Side-chain changes in a nanobody against a Dyadobacter BppU domain protein

The surface covered by the binder consisted of an exposed strand, the loop following it and a neighboring, largely nonpolar patch on a BppU N-terminal domain-containing protein from Dyadobacter. All structures and binding effects described here were predicted by computation, and none was measured.

Target sequence: MPTSTTGPATGLDINVYRGDTMERFIQIKRNGVEEQLSDHQFRMQVRSASVVIIELTTDPNGGITFEQTPGGVLALVIDAAKMSTLNPGTYQFDMQQTYAVTGKVKTRFRGTCTITDDVTKPLS

Starting nanobody sequence: EVQLVESGGGVVQPGGSLRLSCVASRISFDDHEVAWYRQTPGNQRDWLATIIDEDLIIYADSVKGRFTVSRDNAKNTVYLQMNSLRPEDTALYYCRDEDLGYWGQGTLVTVSS

Modelled complex:
Amino acid sequence: MPTSTTGPATGLDINVYRGDTMERFIQIKRNGVEEQLSDHQFRMQVRSASVVIIELTTDPNGGITFEQTPGGVLALVIDAAKMSTLNPGTYQFDMQQTYAVTGKVKTRFRGTCTITDDVTKPLS
Amino acid sequence: EVQLVESGGGVVQPGGSLRLSCVASRISFDDHEVAWYRQTPGNQRDWLATIIDEDLIIYADSVKGRFTVSRDNAKNTVYLQMNSLRPEDTALYYCRDEDLGYWGQGTLVTVSS
């Protein structure tokens, strides 16, 4: 029996209503020093079991952008329209970094995303 | 047995800066996720930032660009550098070891004109 503490390190636990914008800011350093993130590509997948529900990337309009101040910060955004298309539930996500020179991929962190149904809104 | 001790809180004018420290005893912060929270009376604790390792930090929108988190593993310490402080930053600030679930006792920050 594996120990109760053998799972991966937990990351950010995100709780959002269906239809709200999800926004988080991630600072990435190398040995405590701000890193030039434009030399890398980033990809985040939100999954239900093995099925990818949402993918964010640093590609244009991919939902991950590089902040200029402070340096070394990623802004992760899923807009409200996209959030409203998702089924309520609890999902897993991870963030992967691809090194431009080598093409090597590294998982940086993992977490959960809980999407709460907003169906109570029909009363107006 | 395990203790997290915050320090560095105090009274500061708006626009000022403070640096908080969180020192662990009986455990090592190496490779642990450590987070900062704050709490005002009558409210839930608000998450501010989490340092996953010395090279990965996640911030809430409310503090992005004003607060930074760092760690010094040789001193078993995590820091919260708070700049451009506002009266609404007045709160009791806590650190938490997210791997083990231990909280510190909190350190009070008061921002007043």

Residues are numbered sequentially along each chain, not by an antibody scheme. The binder's CDR2 ran alongside the target strand, pairing with the backbone of target F25, Q27 and K29. Every swap was made in the binder, and each round was compared with the reference, the best design up to that point.

Round 1 tested I58R+Y59G in CDR2. I58 had packed against target L12 and I26, while Y59 bonded to target F25 and Q27. The predicted effect on binding was unfavorable, and no reliable pose emerged. A charge on a nonpolar patch and a flexible glycine in a paired strand could each have been responsible.

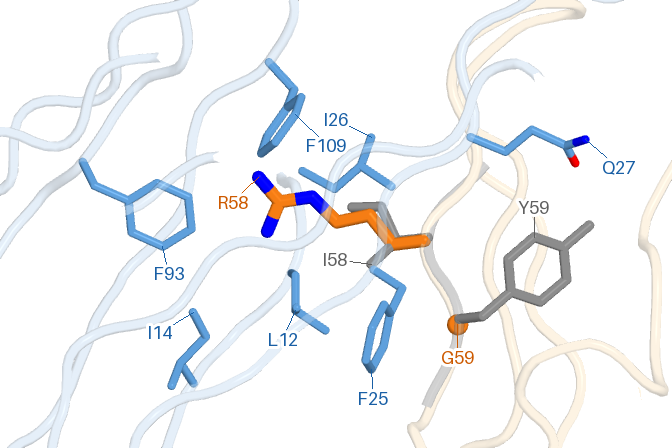
I58R+Y59G overlaid on the reference pose near target L12, F25, I26 and Q27, with old side chains gray, new ones orange and target residues blue. Here and below, any dashes link polar atoms that lie close in one sampled model; some don't hold up in repeat predictions, and the text doesn't count them.

Round 2 combined I52F+Y59D, replacing a CDR2 isoleucine without a steady contact and the tyrosine lying against target Q27. The variant showed poorer predicted binding and could not be placed with confidence. Aspartate suits strands poorly and phenylalanine adds bulk, but their effects were not separated.

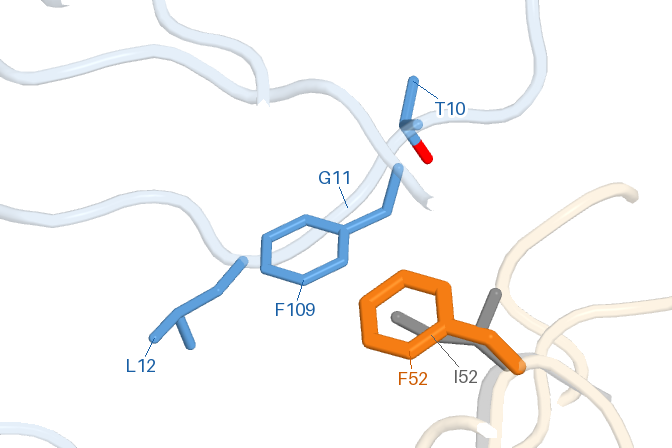
I52F overlaid on the reference pose near target T10, G11, L12 and F109.

Round 3 made the single swap D55M. This CDR2 aspartate had paired with target K29, rested against K29 and R30, and hydrogen-bonded to the backbone of target N31 and G32. Our calculations indicated that the swap disfavored complex formation, leaving the pose uncertain. Methionine probably could not replace the short polar group holding that loop.

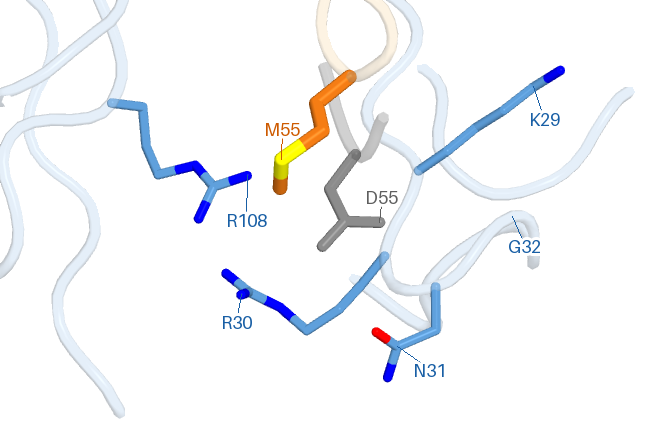
D55M beside target K29, R30, N31 and G32.

Round 4 introduced I52M+D55E+I58V. I52 had no consistent partner, D55 held the target loop, and I58 touched target L12 and I26. The computed effect was unfavorable, again without a dependable pose. Glutamate may have overreached the loop, or valine may have underfilled the nonpolar patch.

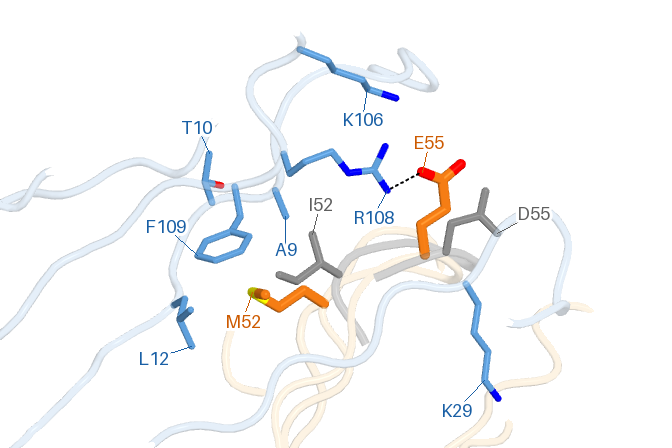
D55E and I52M near target A9, L12, K29 and R108.

Round 5 tested D53S+L56P in CDR2, where D53 made no lasting contact and L56 lay against target I28 and F109. The variant had poorer modelled binding and no well-defined pose. Proline plausibly distorted the backbone entering the paired strand, although it was not tested alone.

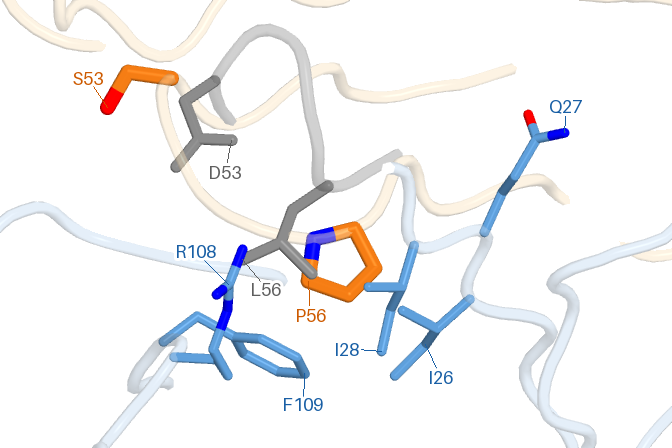
L56P and D53S overlaid on the reference pose near target I28 and F109.

Round 6 exchanged the loop-binding aspartate for its amide, D55N. Our calculations indicated that this was about neutral toward complex formation, and the reference stayed. N55 reproduced the contacts with target K29 through G32, suggesting that length and hydrogen bonding mattered more here than charge.

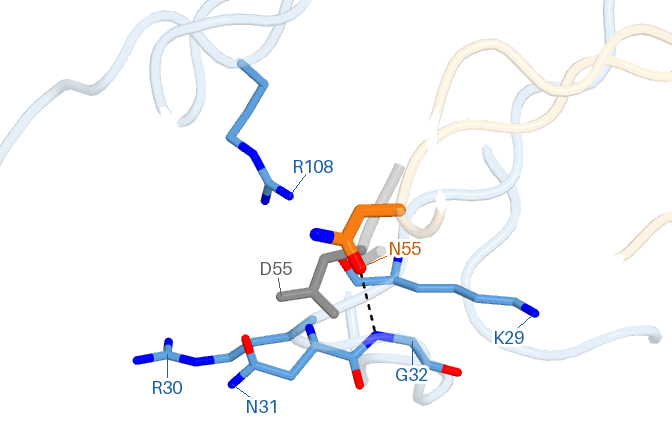
D55N beside target K29, R30, N31 and G32.

Round 7 paired E33V+D99L. E33 in CDR1 had bonded to the backbone of target T10 and touched G11, whereas D99 in CDR3 had no steady partner. The predicted effect was favorable, and the variant became the reference. V33 kept only the G11 contact, and L99 found none. Binder L56 gained contact with target I26, and binder I58 with target R24. Shedding acidic groups may have eased burial, but the contacts did not identify which swap helped.

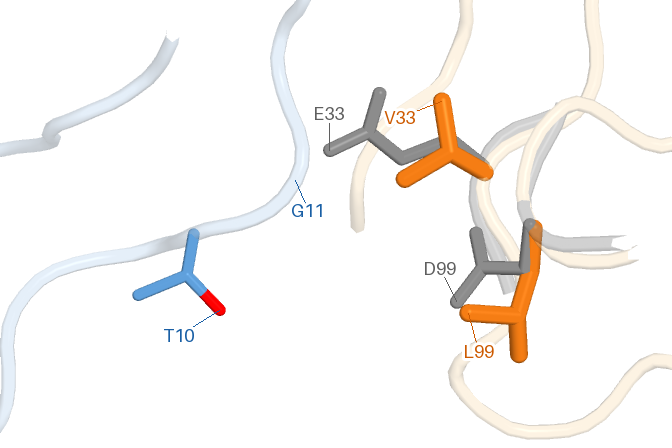
E33V+D99L near target T10 and G11, with the earlier binder overlaid on the variant's pose.

Round 8 tested Y59L, at a position whose only steady contact was now its backbone bond to target F25. The variant showed poorer predicted binding and lacked a trustworthy pose. Leucine can make the same backbone bond, so the contacts did not explain the loss.

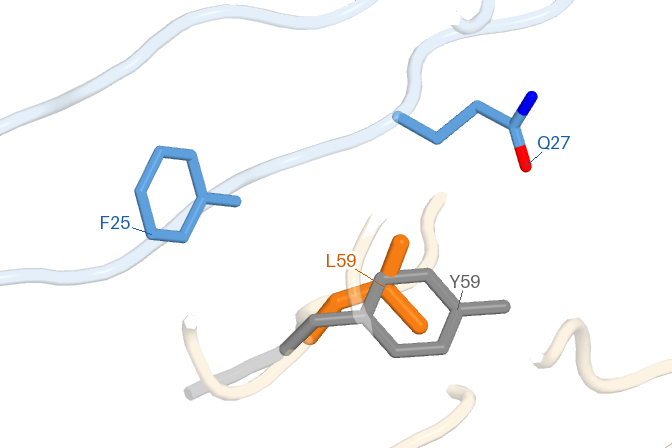
Y59L beside target F25 and Q27.

Round 9 combined I52V+D55H. In this reference I52 touched target L12, and D55 still held the loop from target K29 to G32. Our calculations indicated that the pair strongly disfavored complex formation, and no pose was convincing. Valine may have fallen short of L12, while the histidine ring probably fitted the loop badly.

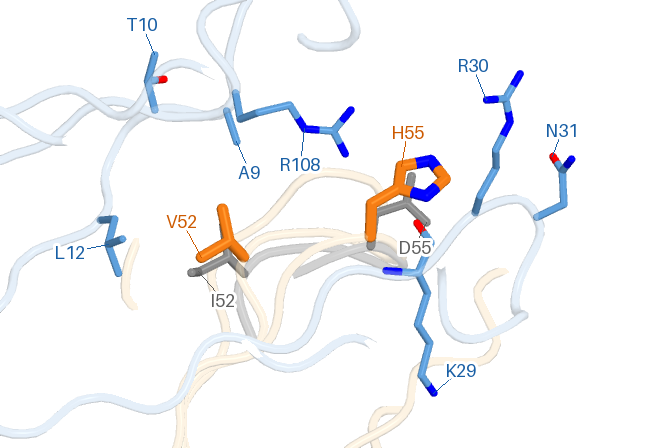
D55H and I52V near target L12, K29, R30 and N31.

Round 10 introduced I57K+I58L. I57 had paired with target Q27 and leaned on Q27 and K29, while I58 touched target L12, R24 and I26. The modelled effect was unfavorable, with the placement unresolved. Both swaps removed strand-favoring, beta-branched residues, and the lysine may also have been repelled by K29.

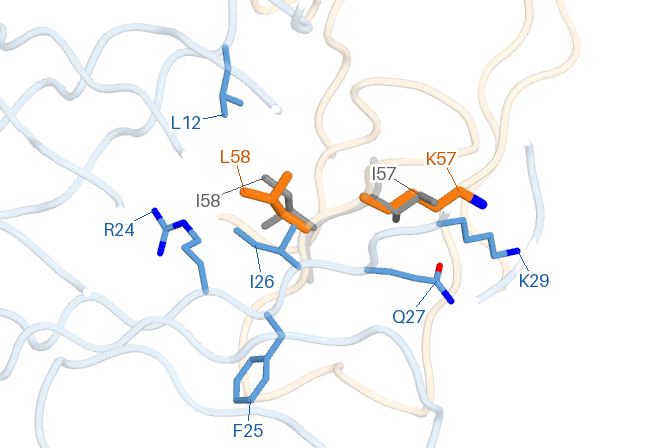
I57K+I58L near target L12, I26, Q27 and K29.

Round 11 tested I52L+D53T, where I52 contacted target L12 and D53 only grazed target A9. The variant showed better predicted binding and became the reference. L52 reached both A9 and L12, T53 remained marginal, and binder L56 lost contact with target I26. Wider nonpolar coverage was a plausible cause, though the threonine may have contributed.

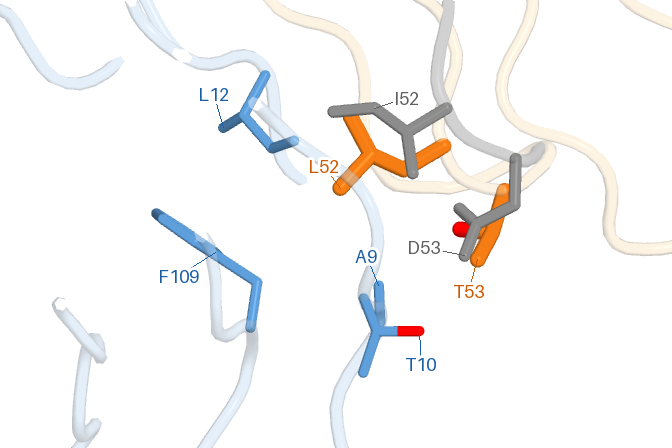
I52L+D53T near target A9, T10, L12 and F109.

Round 12 made T50V+D55N+L56Y in CDR2. T50 had no regular partner, D55 held the target loop, and L56 rested on target F109. Our calculations indicated that the set strongly disfavored complex formation, and it yielded no reliable pose. Because D55N had been tolerated earlier, the bulky tyrosine or the loss of the threonine hydroxyl seemed the likelier cause.

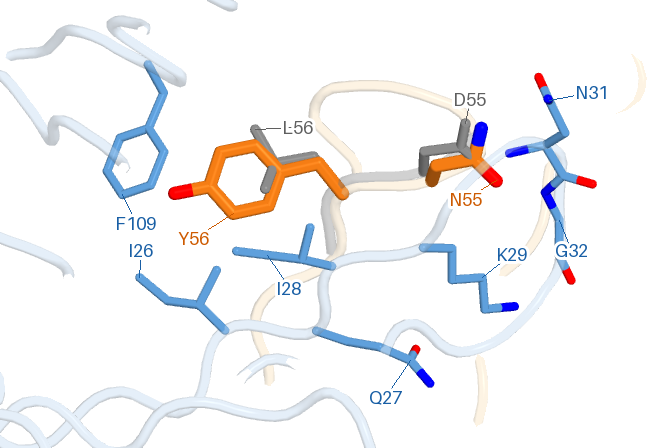
D55N and L56Y overlaid on the reference pose near target I28, K29, N31 and F109.

Round 13 replaced the leucine touching target F109 with its isomer, L56I. The predicted effect was favorable, and this design became the reference. I56 contacted target A9, I28 and F109, and binder T53 settled against A9. Branching nearer the backbone apparently fitted this nonpolar site better at the same volume.

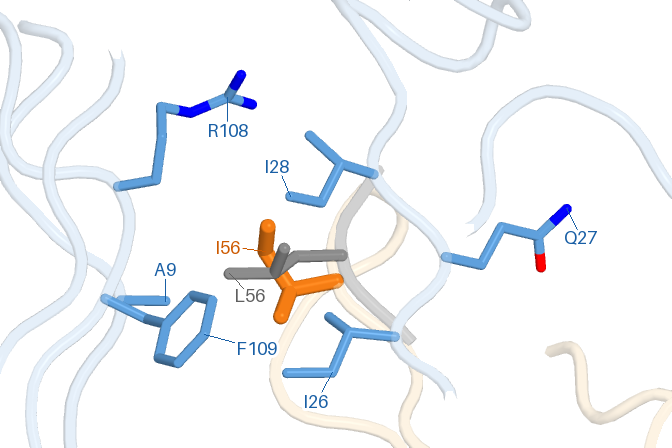
L56I near target A9, I28 and F109.

Round 14 combined V33Q+Y59L+L99N. V33 had touched target G11, Y59 paired with target F25, and L99 had no stable contact. The variant showed better computed binding and was carried forward. Q33 hydrogen-bonded to the G11 backbone, L59 kept the strand pairing, and N99 stayed unengaged. Binder D55 gained a salt bridge to target R108 and binder E54 reached target N31, while binder W47 and I58 left target R24. The new polar contacts may have accounted for the gain. Since Y59L alone had been unfavorable, its effect was either outweighed or dependent on its surroundings.

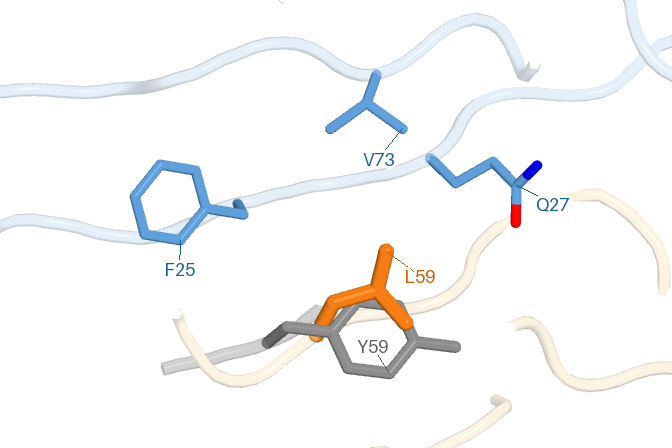
Y59L near target F25, Q27 and V73.

Round 15 tested D55W+L59F. D55 had engaged both the target loop and R108, and L59 paired with target F25. Our calculations indicated that the swaps strongly disfavored complex formation. Both positions kept their backbone pairing, and F59 added packing against target F25 and Q27. W55, however, lost the bonds to target N31 and G32 and the salt bridge, which probably outweighed that packing.

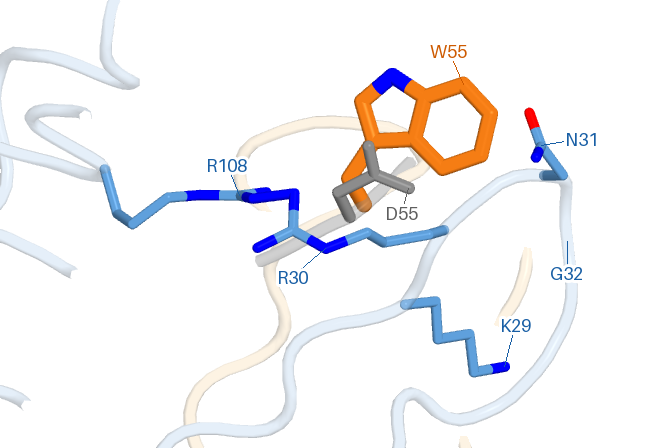
D55W near target K29, N31, G32 and R108.

Round 16 introduced D55Y+I56Y+I58M. These positions had respectively held the target loop and R108, contacted target A9, I28 and F109, and touched target L12. The predicted effect was strongly unfavorable, with no credible pose. Adjacent aromatic rings probably crowded sites suited to smaller residues, although the methionine's share was unknown.

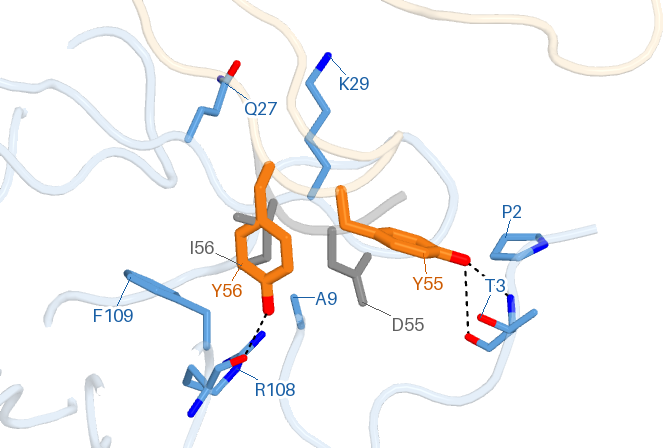
D55Y and I56Y near target A9, K29, R108 and F109.

Round 17 paired Q33V+D55E. Q33 had bonded to target G11, and D55 to the target loop and R108. The variant showed much poorer predicted binding. V33 merely touched G11, while E55 kept the K29 pairing and salt bridge but lost target R30, N31 and G32. Charge alone thus seemed insufficient, though the lost Q33 bond may also have mattered.

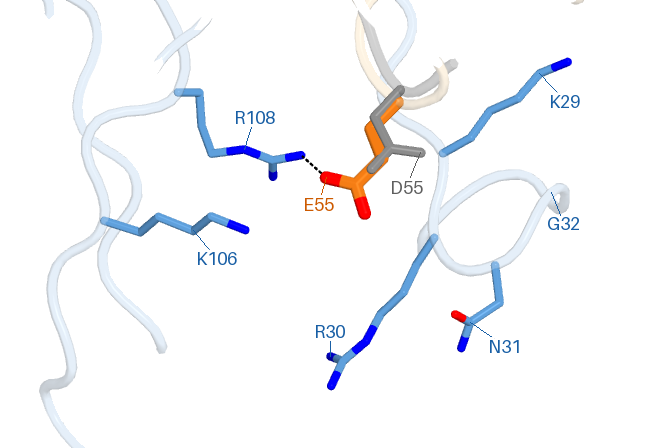
D55E near target K29, N31, G32 and R108.

The best design overall came from round 14 and carried E33Q+I52L+D53T+L56I+Y59L+D99N relative to the start. Its predicted binding was far better than that of the starting nanobody, and its interface was modelled with confidence.

Final nanobody sequence: EVQLVESGGGVVQPGGSLRLSCVASRISFDDHQVAWYRQTPGNQRDWLATILTEDIIILADSVKGRFTVSRDNAKNTVYLQMNSLRPEDTALYYCRDENLGYWGQGTLVTVSS

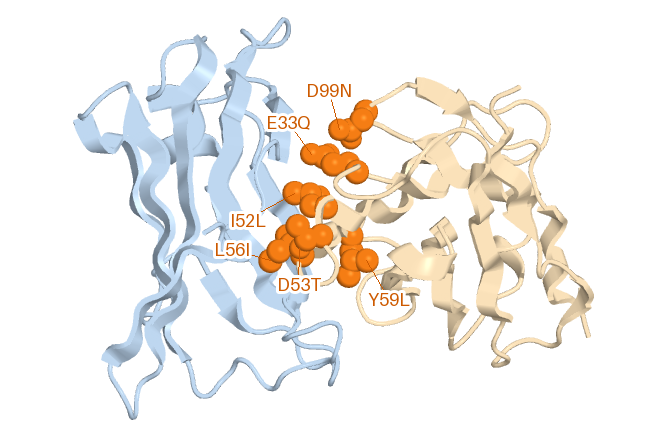
The final complex, with the target pale blue, the binder pale orange and side chains that differ from the start as orange spheres.

The predictions favored a binder whose positions 55, 57 and 59 paired with the backbone of target K29, Q27 and F25. Position 55 needed a short polar side chain able to bond to target N31 and G32. Aspartate also reached target R108, and asparagine was tolerated in the starting design. Aliphatic residues suited the nonpolar patch, with binder L52 on target A9 and L12, binder I56 on target A9, I28 and F109, and binder I58 on target L12. At the margins, binder Q33 bonded to target G11, and framework K64 formed a salt bridge with target E67.

The predictions argued against longer or ring-bearing side chains at binder position 55. Proline or tyrosine at 56, lysine at 57, replacement of I58, and glycine or aspartate at 59 also accompanied predicted losses, though only in combination with other swaps.